Client: The site features a glutamine on a target helix, hydrogen-bonded to the backbone of a nanobody's CDR3 loop. The target is the YcgL domain-containing protein GP5015_1015, from unclassified Gammaproteobacteria.

Target sequence: MQCFVYKSSKKQDMYIYLVEKDQFDCIPEVLREKFGTPIFALEFEFTEGRTLAKEDPATVRQNLETQGFHLQMPDDLDVAGPIDSKYH

Starting nanobody: QVQLQESGGGLVQAGGSLRLSCAASGRTSSLKTMGWFRQAPGKEREFVAAIYLGLDVTYDADSVKGRFAISRDNAKNTVYLQMNSLKPEDTAVYYCAAARNYILPYLKGLYDYWGQGTQVTVSS

This is the structural model for those sequences.
Amino acid sequence: MQCFVYKSSKKQDMYIYLVEKDQFDCIPEVLREKFGTPIFALEFEFTEGRTLAKEDPATVRQNLETQGFHLQMPDDLDVAGPIDSKYH
Amino acid sequence: QVQLQESGGGLVQAGGSLRLSCAASGRTSSLKTMGWFRQAPGKEREFVAAIYLGLDVTYDADSVKGRFAISRDNAKNTVYLQMNSLKPEDTAVYYCAAARNYILPYLKGLYDYWGQGTQVTVSS
């Protein structure tokens, strides 16, 4: 499946994953307001063997299939993005 | 493994108030969404309110907006449902639910854990 990743303009290291580019209508308004203006970061093909830096791929895939989005929050220990610096 | 325990249900007259509590125990650090559903006899379980724990924001069903408020106690992994201006149609079993993800809170199938429910009865 194709995956589109966006950075939050309001909160450092907060990301949204979508199955359709720029289609934020599936996300509750209260979450969209906390996320702020989305900043497109990258696009990738989510293949079965794909790994992610911070998230469990099976969980992300399931969220994308069931609700159309996945929200990644920063944690206390790390601020690295969903796909690391190798995409500079 | 998370266990949810509701409390605070009971009998109340129309126009009255109740406060429900849901205490979460076990692996509670993984929880991202908590919510309340209710089920009246012969009806489907319906969404009432939810809170996104990491963002501390709430989402309410239209049928209870302005009357019910979900909140939480950060220190105790407990969420509350303050129910005001109660009506006979609010009579139901109220269930606490929790999810390990930030989910669409009105979709009951996305919740990972459920409590056993607490009865709320509103008399006319």
């Amino acid at each position: 499946m194709q995956c589109f990743v966006y950075k939050s303009s309001k909160k450092q290291d907060m990301y949204i994953y979508l199955v359709e580019k720029d289609q934020f209508d599936c996300i509750p308004e209260v979450l969209r307001e906390k996320f702020g203006t989305p900043i497109f970061a990258l696009e990738f093909e989510f293949t079965e063997g794909r790994t992610l830096a911070k998230e469990d791929p099976a969980t992300v895939r399931q969220n994308l299939e069931t609700q159309g989005f996945h929200l990644q929050m920063p944690d206390d220990l790390d601020v690295a993005g969903p796909i690391d610096s190798k995409y500079h | 493994q998370v266990q949810l325990q509701e409390s605070g249900g009971g009998l109340v007259q129309a126009g009255g108030s109740l406060r429900l509590s849901c205490a979460a125990s076990g692996r509670t650090s993984s929880l991202k969404t908590m919510g309340w559903f209710r089920q009246a006899p012969g009806k489907e379980r319906e969404f009432v309110a939810a809170i996104y724990l990491g963002l501390d924001v709430t989402y309410d069903a239209d049928s209870v907006k302005g009357r019910f408020a979900i909140s939480r106690d950060n220190a105790k992994n407990t969420v509350y449902l303050q129910m005001n201006s109660l009506k006979p149609e609010d009579t139901a079993v109220y269930y606490c639910a929790a999810a390990r993800n930030y989910i669409l809170p009105y979709l009951k199938g996305l919740y990972d854990y459920w409590g056993q429910g607490t009865q709320v009865t509103v008399s006319s």

Consultant: That glutamine is Q67, numbering sequentially along each chain rather than by an antibody scheme. Every structure and effect here is computed, and none is measured. Substituted residues are the binder's, and their contact partners are the target's. Each trial is compared with the parent, the best design so far.

Client: In CDR2, Y52 rests on target L31 and G54 grazes M73. Would Y52→W with G54→L hurt binding?

Consultant: Yes, it's predicted to hurt badly. W52 reaches P28, L31, F69 and L71, but L54 finds no steady partner and the binder shifts. The added bulk may disturb the fit.

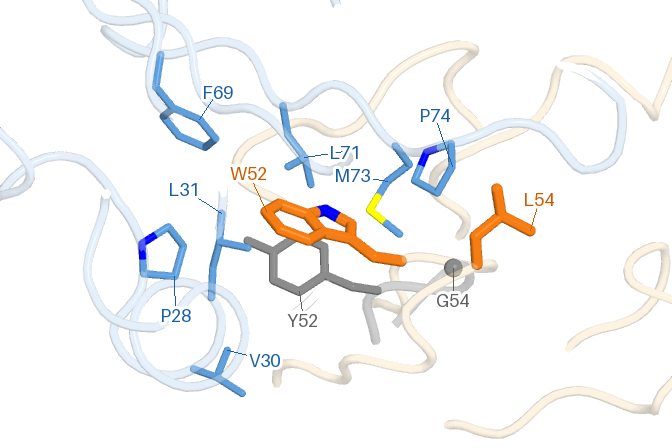
Y52→W and G54→L near target P28, L31, F69 and M73, with old side chains gray, new ones orange and target residues blue. In every panel, a dashed line is a polar contact in that particular model; the description keeps to bonds found in a majority of the models.

Client: T58 grazes target V30. In CDR3, Y102 lies against L71 and M73, its backbone bonded to Q67, and L110 touches Q67. With T58→S, Y102→A and L110→F, is the binder less sticky?

Consultant: Yes, far less in the prediction. F110 adds T66, but A102 loses M73 and binder N101 leaves target N63. Removing the ring plausibly leaves a hydrophobic patch underfilled.

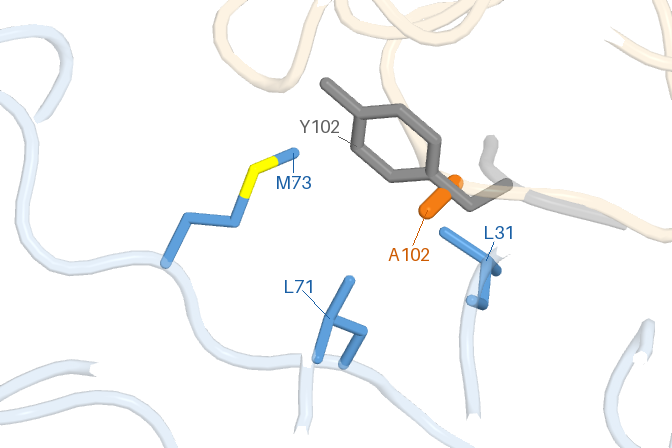
Y102→A beside target L31, L71 and M73.

Client: N101 meets target N63, Y102 covers L71 and M73, and L104 sits on P28, Q67 and F69. Can N101→Y, Y102→W and L104→W be regarded as beneficial?

Consultant: No, they are predicted to be detrimental. Y101 bonds to target E55, W102 adds L31, and W104 bonds to the C26 backbone but leaves F69. The binder moves, perhaps to accommodate three larger rings.

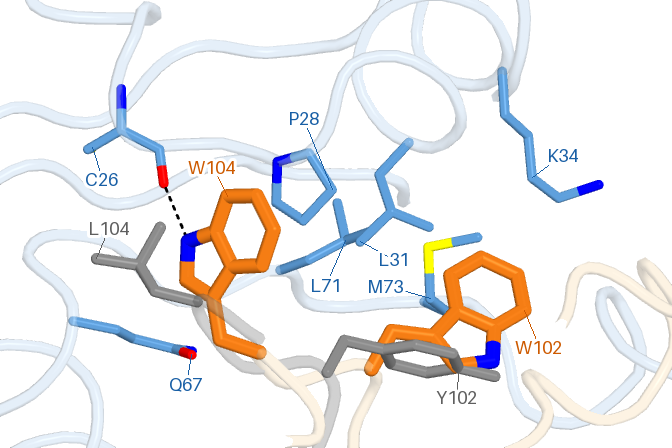
L104→W and Y102→W among target C26, P28, L31, L71 and M73.

Client: L104 also bonds to target Q67 through its backbone, while L107 has no steady partner. Categorise L104→V with L107→R.

Consultant: Affinity-enhancing, as modelled, so both enter the parent. V104 keeps leucine's contacts, and R107 hydrogen-bonds to the target's T66 backbone. Binder Y52 also gains V30, and P105 gains P28. Arginine's long reach may add an anchor, though neither substitution is isolated.

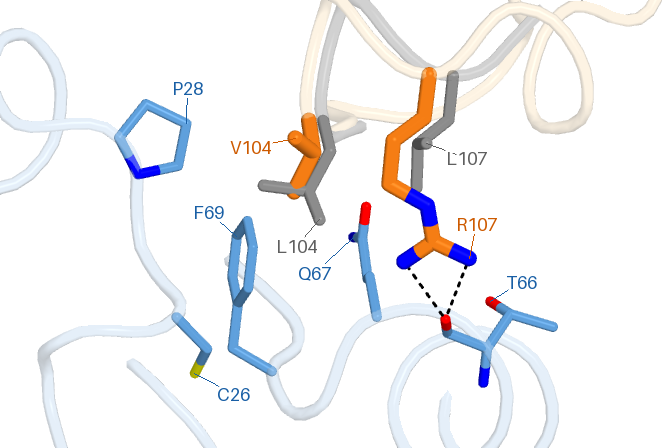
L104→V and L107→R near target P28, T66, Q67 and F69.

Client: G54 skims target M73, and P105 leans on P28. Verdict on G54→W with P105→E?

Consultant: Strongly detrimental by prediction. No reliable binding arrangement emerges, so contacts cannot explain the result.

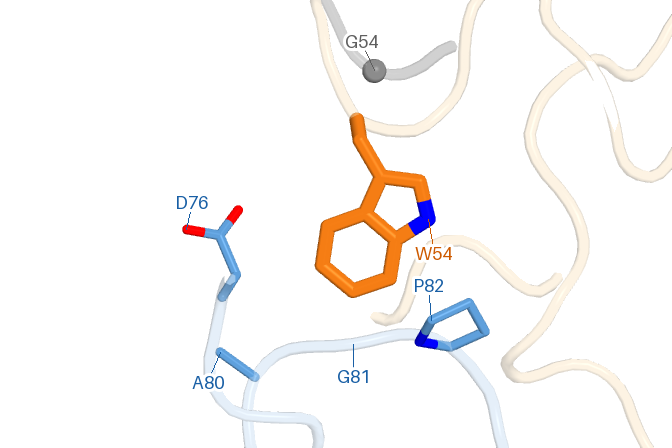
G54→W with target D76, A80, G81 and P82.

Client: G54 skims target M73, N101 meets N63, and V104 sits on P28, Q67 and F69. Would G54→L, N101→H and V104→H hurt?

Consultant: Yes, a large loss is expected. L54 only brushes M73 and H101 adds target T59, while H104 stops packing against Q67 and F69. A flat, polar ring probably suits that spot less than a branched aliphatic group.

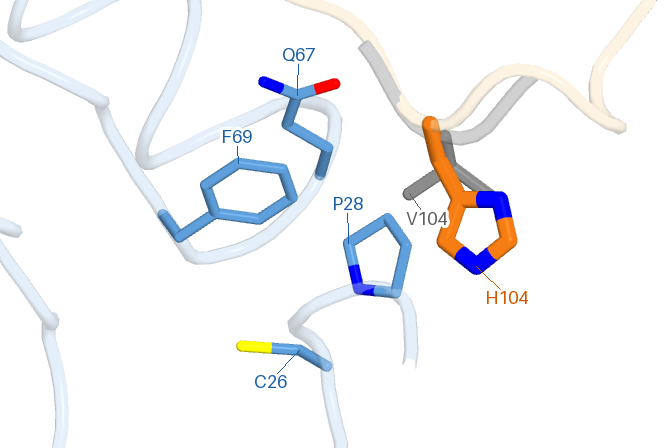
V104→H near target P28, Q67 and F69.

Client: G54 brushes target M73, Y102 covers L71 and M73, and L110 now only skims T66 and Q67. Do G54→A, Y102→E and L110→I make it less sticky?

Consultant: Yes, much less, as computed. A54 and I110 remain marginal, while E102 loses M73. A carboxylate is likely a poor partner for leucine and methionine.

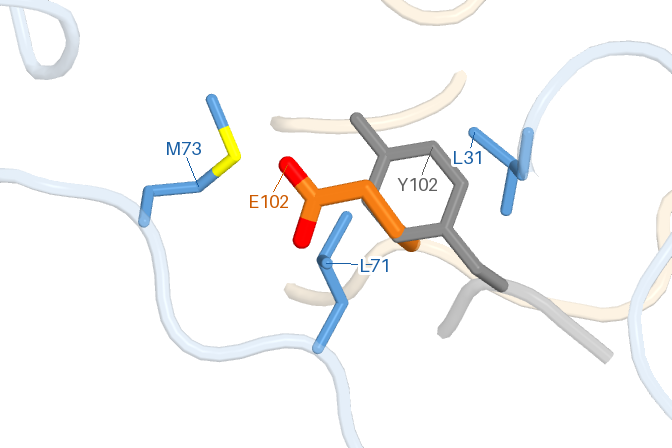
Y102→E beside target L31, L71 and M73.

Client: In CDR2, L55 touches target M73, and Y59 touches P28 and V30. L110 skims T66 and Q67. Are L55→F, Y59→S and L110→R beneficial?

Consultant: No, they are predicted to be very detrimental. F55 spreads across M14, L31, L71 and M73, and R110 bonds to N63 and T66, but S59 loses contact. Uncovering V30 may outweigh those gains.

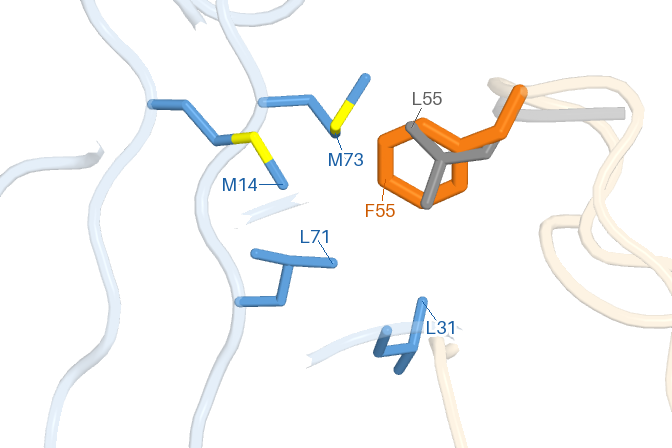
L55→F among target M14, L31, L71 and M73.

Client: T58 grazes target V30, Y59 covers P28 and V30, and R107 bonds to T66. Categorise T58→S, Y59→M and R107→W.

Consultant: Affinity-neutral in the prediction, and the parent stays. M59 keeps V30 without P28, and W107 trades the hydrogen bond for packing on Q67. Apparently neither the tyrosine nor the arginine is indispensable.

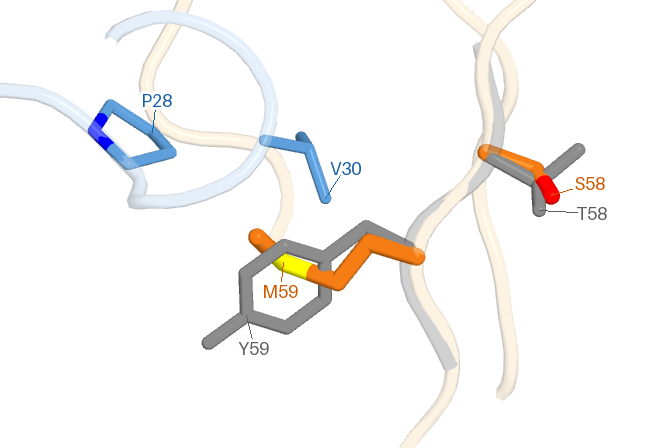
Y59→M and T58→S near target P28 and V30, with the old binder laid onto the new pose.

Client: Y52 lies on target V30 and L31, and N101 on N63. Verdict on Y52→F with N101→D?

Consultant: Predicted neutral, so neither is kept. F52 holds both contacts, and D101 hydrogen-bonds to N63. The ring at 52 seems to matter more than its hydroxyl.

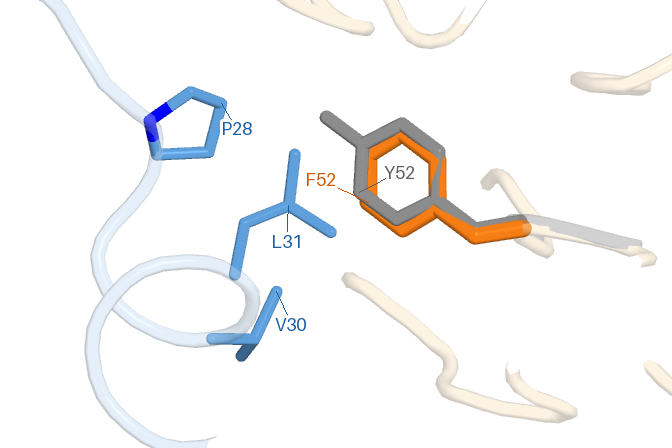
Y52→F beside target P28, V30 and L31.

Client: L55 touches target M73, and Y102 both L71 and M73. Would L55→A with Y102→L hurt?

Consultant: Yes, it's predicted to hurt a lot. L102 keeps tyrosine's partners, but A55 leaves M73 and merely brushes K34. Two smaller side chains probably cover this hydrophobic surface less fully.

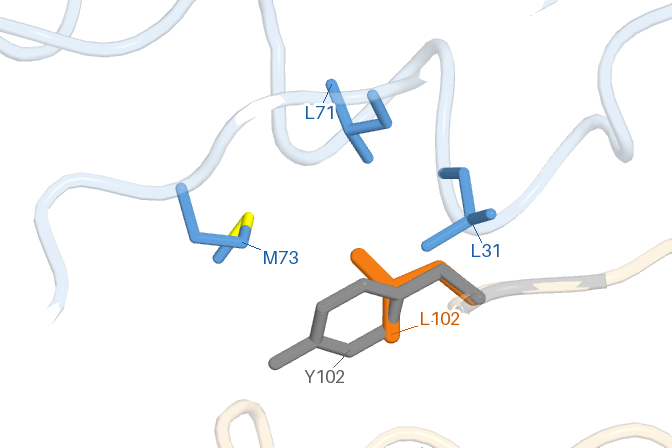
Y102→L beside target L31, L71 and M73.

Client: G54 grazes target M73, L55 rests on it, and V104 sits on P28, Q67 and F69. With G54→W, L55→W and V104→I, is it less sticky?

Consultant: No, it's predicted to be stickier, and all three join the parent. W54 covers K11, M14, M73 and P74, and W55 covers M14, L31, K34, L71 and M73. I104 keeps valine's contacts. Broad indole rings likely suit the methionines and lysine stems, although G54→W fared poorly in different company.

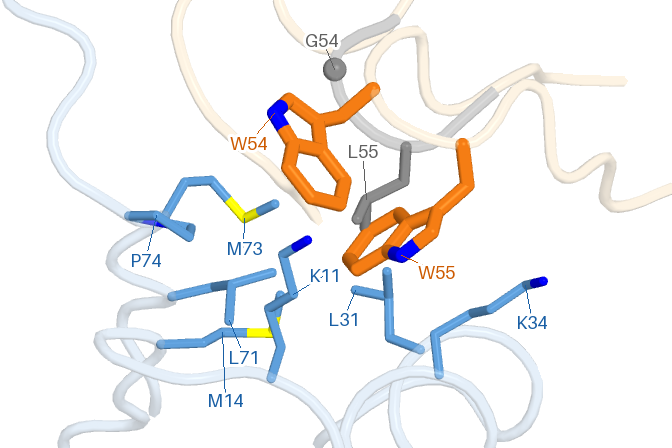
L55→W and G54→W against target K11, M14, L31, K34, L71, M73 and P74.

Client: S29 in CDR1 has no steady partner, and Y52 lies on target V30 and L31. Is S29→P with Y52→H beneficial?

Consultant: No, it is detrimental as modelled. P29 makes no steady contact, H52 only skims L31, and binder W55 loses L71. Histidine may be too small and polar here, though proline could also alter CDR1.

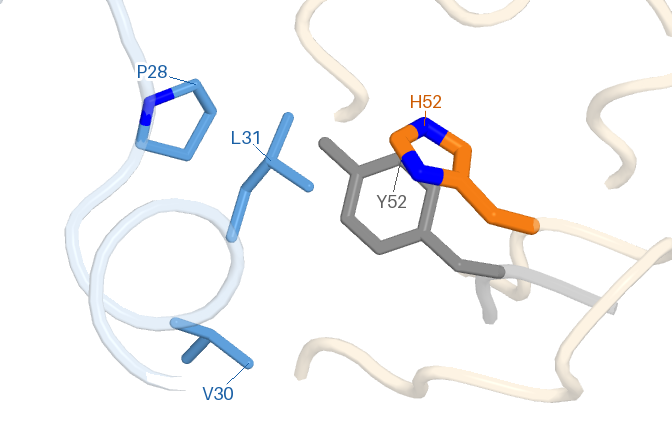
Y52→H near target P28, V30 and L31.

Client: Y59 touches target V30, Y102 covers L71 and M73, and I104 sits on P28, Q67 and F69. Categorise Y59→W, Y102→V and I104→S.

Consultant: Sharply affinity-reducing, by prediction, with no trustworthy placement of the binder. Shrinking two hydrophobic CDR3 side chains is a possible cause, but there are no dependable contacts to check.

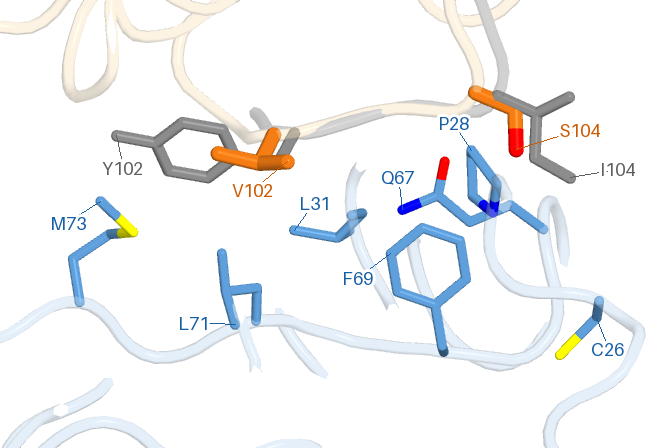
Y102→V and I104→S with target P28, Q67, F69, L71 and M73.

Client: S29 has no steady partner, and Y102 covers target L71 and M73. Verdict on S29→N with Y102→R?

Consultant: Heavily detrimental in the prediction. N29 stays clear of the target, while R102 keeps tyrosine's contacts and adds a bond to the L71 backbone. The contacts don't explain the loss, though burying a charge there may be costly.

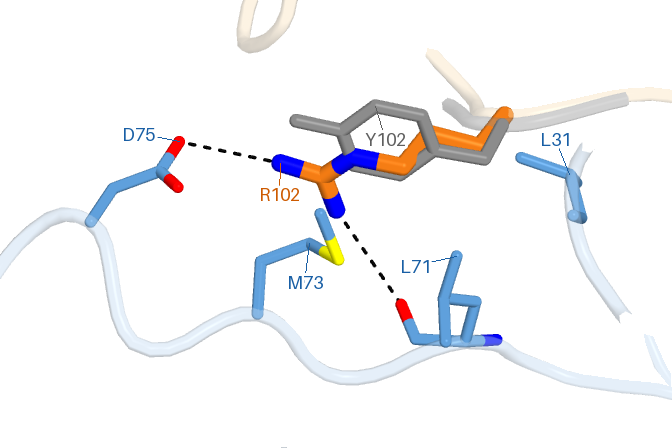
Y102→R near target L31, L71, M73 and D75.

Client: S29 is unengaged, Y59 touches target V30, and P105 leans on P28. Would S29→N, Y59→V and P105→E hurt?

Consultant: No, they're predicted to help, actually, and the parent takes all three. N29 remains unengaged, V59 keeps V30, and E105 only brushes P28, so no new contact explains the gain. Tolerance of S29→N here points to Y102→R as the previous trial's likelier problem.

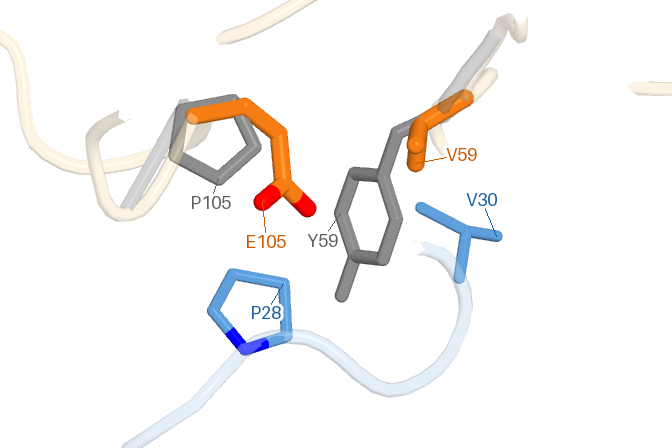
Y59→V and P105→E near target P28 and V30.

Client: W55 spans target M14, L31, K34, L71 and M73. I103 touches Q67, and I104 packs against P28, Q67 and F69, its backbone bonded to Q67. Do W55→L, I103→T and I104→P make it less sticky?

Consultant: Yes, far less, as computed. L55 keeps only M73, and binder W54 loses M73 and P74, suggesting the tryptophans support each other. T103 bonds to Q67, but P104 loses its backbone bond, as expected for a residue with no amide hydrogen.

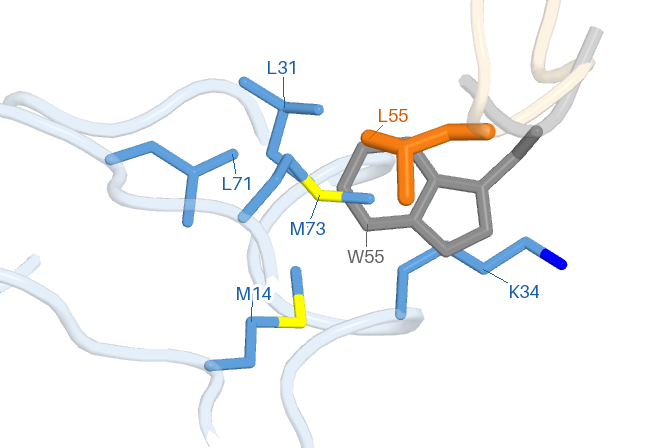
W55→L among target M14, L31, K34, L71 and M73.

Client: Y102 covers target L71 and M73, and R107 bonds to the T66 backbone. Is Y102→R with R107→Y beneficial?

Consultant: No, it is predicted to be highly detrimental, and no credible complex emerges. Since tryptophan was tolerated at 107, losing Y102 is the likelier cause.

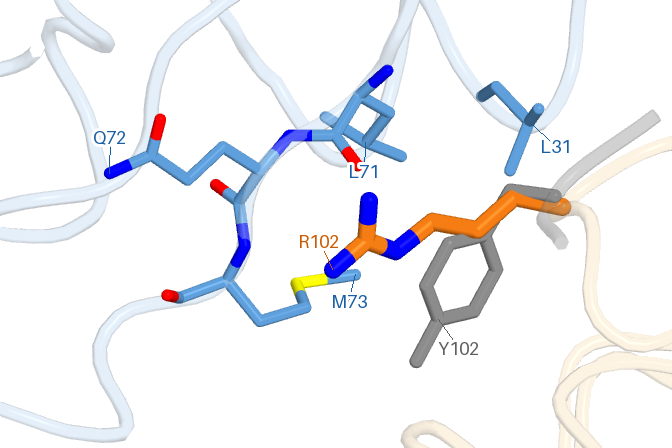
Y102→R near target L31, L71, Q72 and M73, with the variant laid onto the earlier design's pose.

Client: Which design is best overall, and what does this target want?

Consultant: The best carries S29→N, G54→W, L55→W, Y59→V, L104→I, P105→E and L107→R. It is predicted to bind far better than the start, with a confidently modelled interface.

Final sequence: QVQLQESGGGLVQAGGSLRLSCAASGRTNSLKTMGWFRQAPGKEREFVAAIYLWWDVTVDADSVKGRFAISRDNAKNTVYLQMNSLKPEDTAVYYCAAARNYIIEYRKGLYDYWGQGTQVTVSS

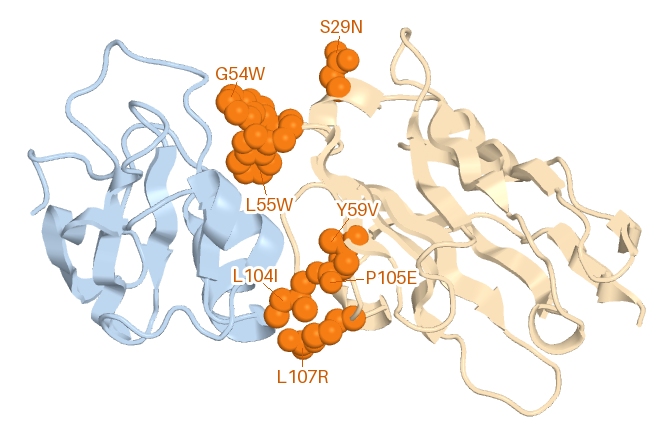
The final complex, with the target pale blue, the binder pale orange and side chains that differ from the start as orange spheres.

Consultant: The predictions favor broad hydrophobic cover of target M14, L31, L71 and M73, supplied by binder W54, W55 and Y102. Every trial replacing Y102 loses ground, although none changes it alone. They also favor tyrosine or phenylalanine at binder 52, a nonpolar side chain at 59 against target V30, and valine or isoleucine at 104 against P28 and F69. The backbone at 102 and 104 should stay bonded to target Q67, while 101 and 107 allow some variety.

They disfavor small or charged residues at 102, histidine or tryptophan at 52, serine at 59, and polar, bulky or proline residues at 104, though all these judgments rest on combined substitutions. Extra hydrogen bonds do not appear to make up for lost hydrophobic fit.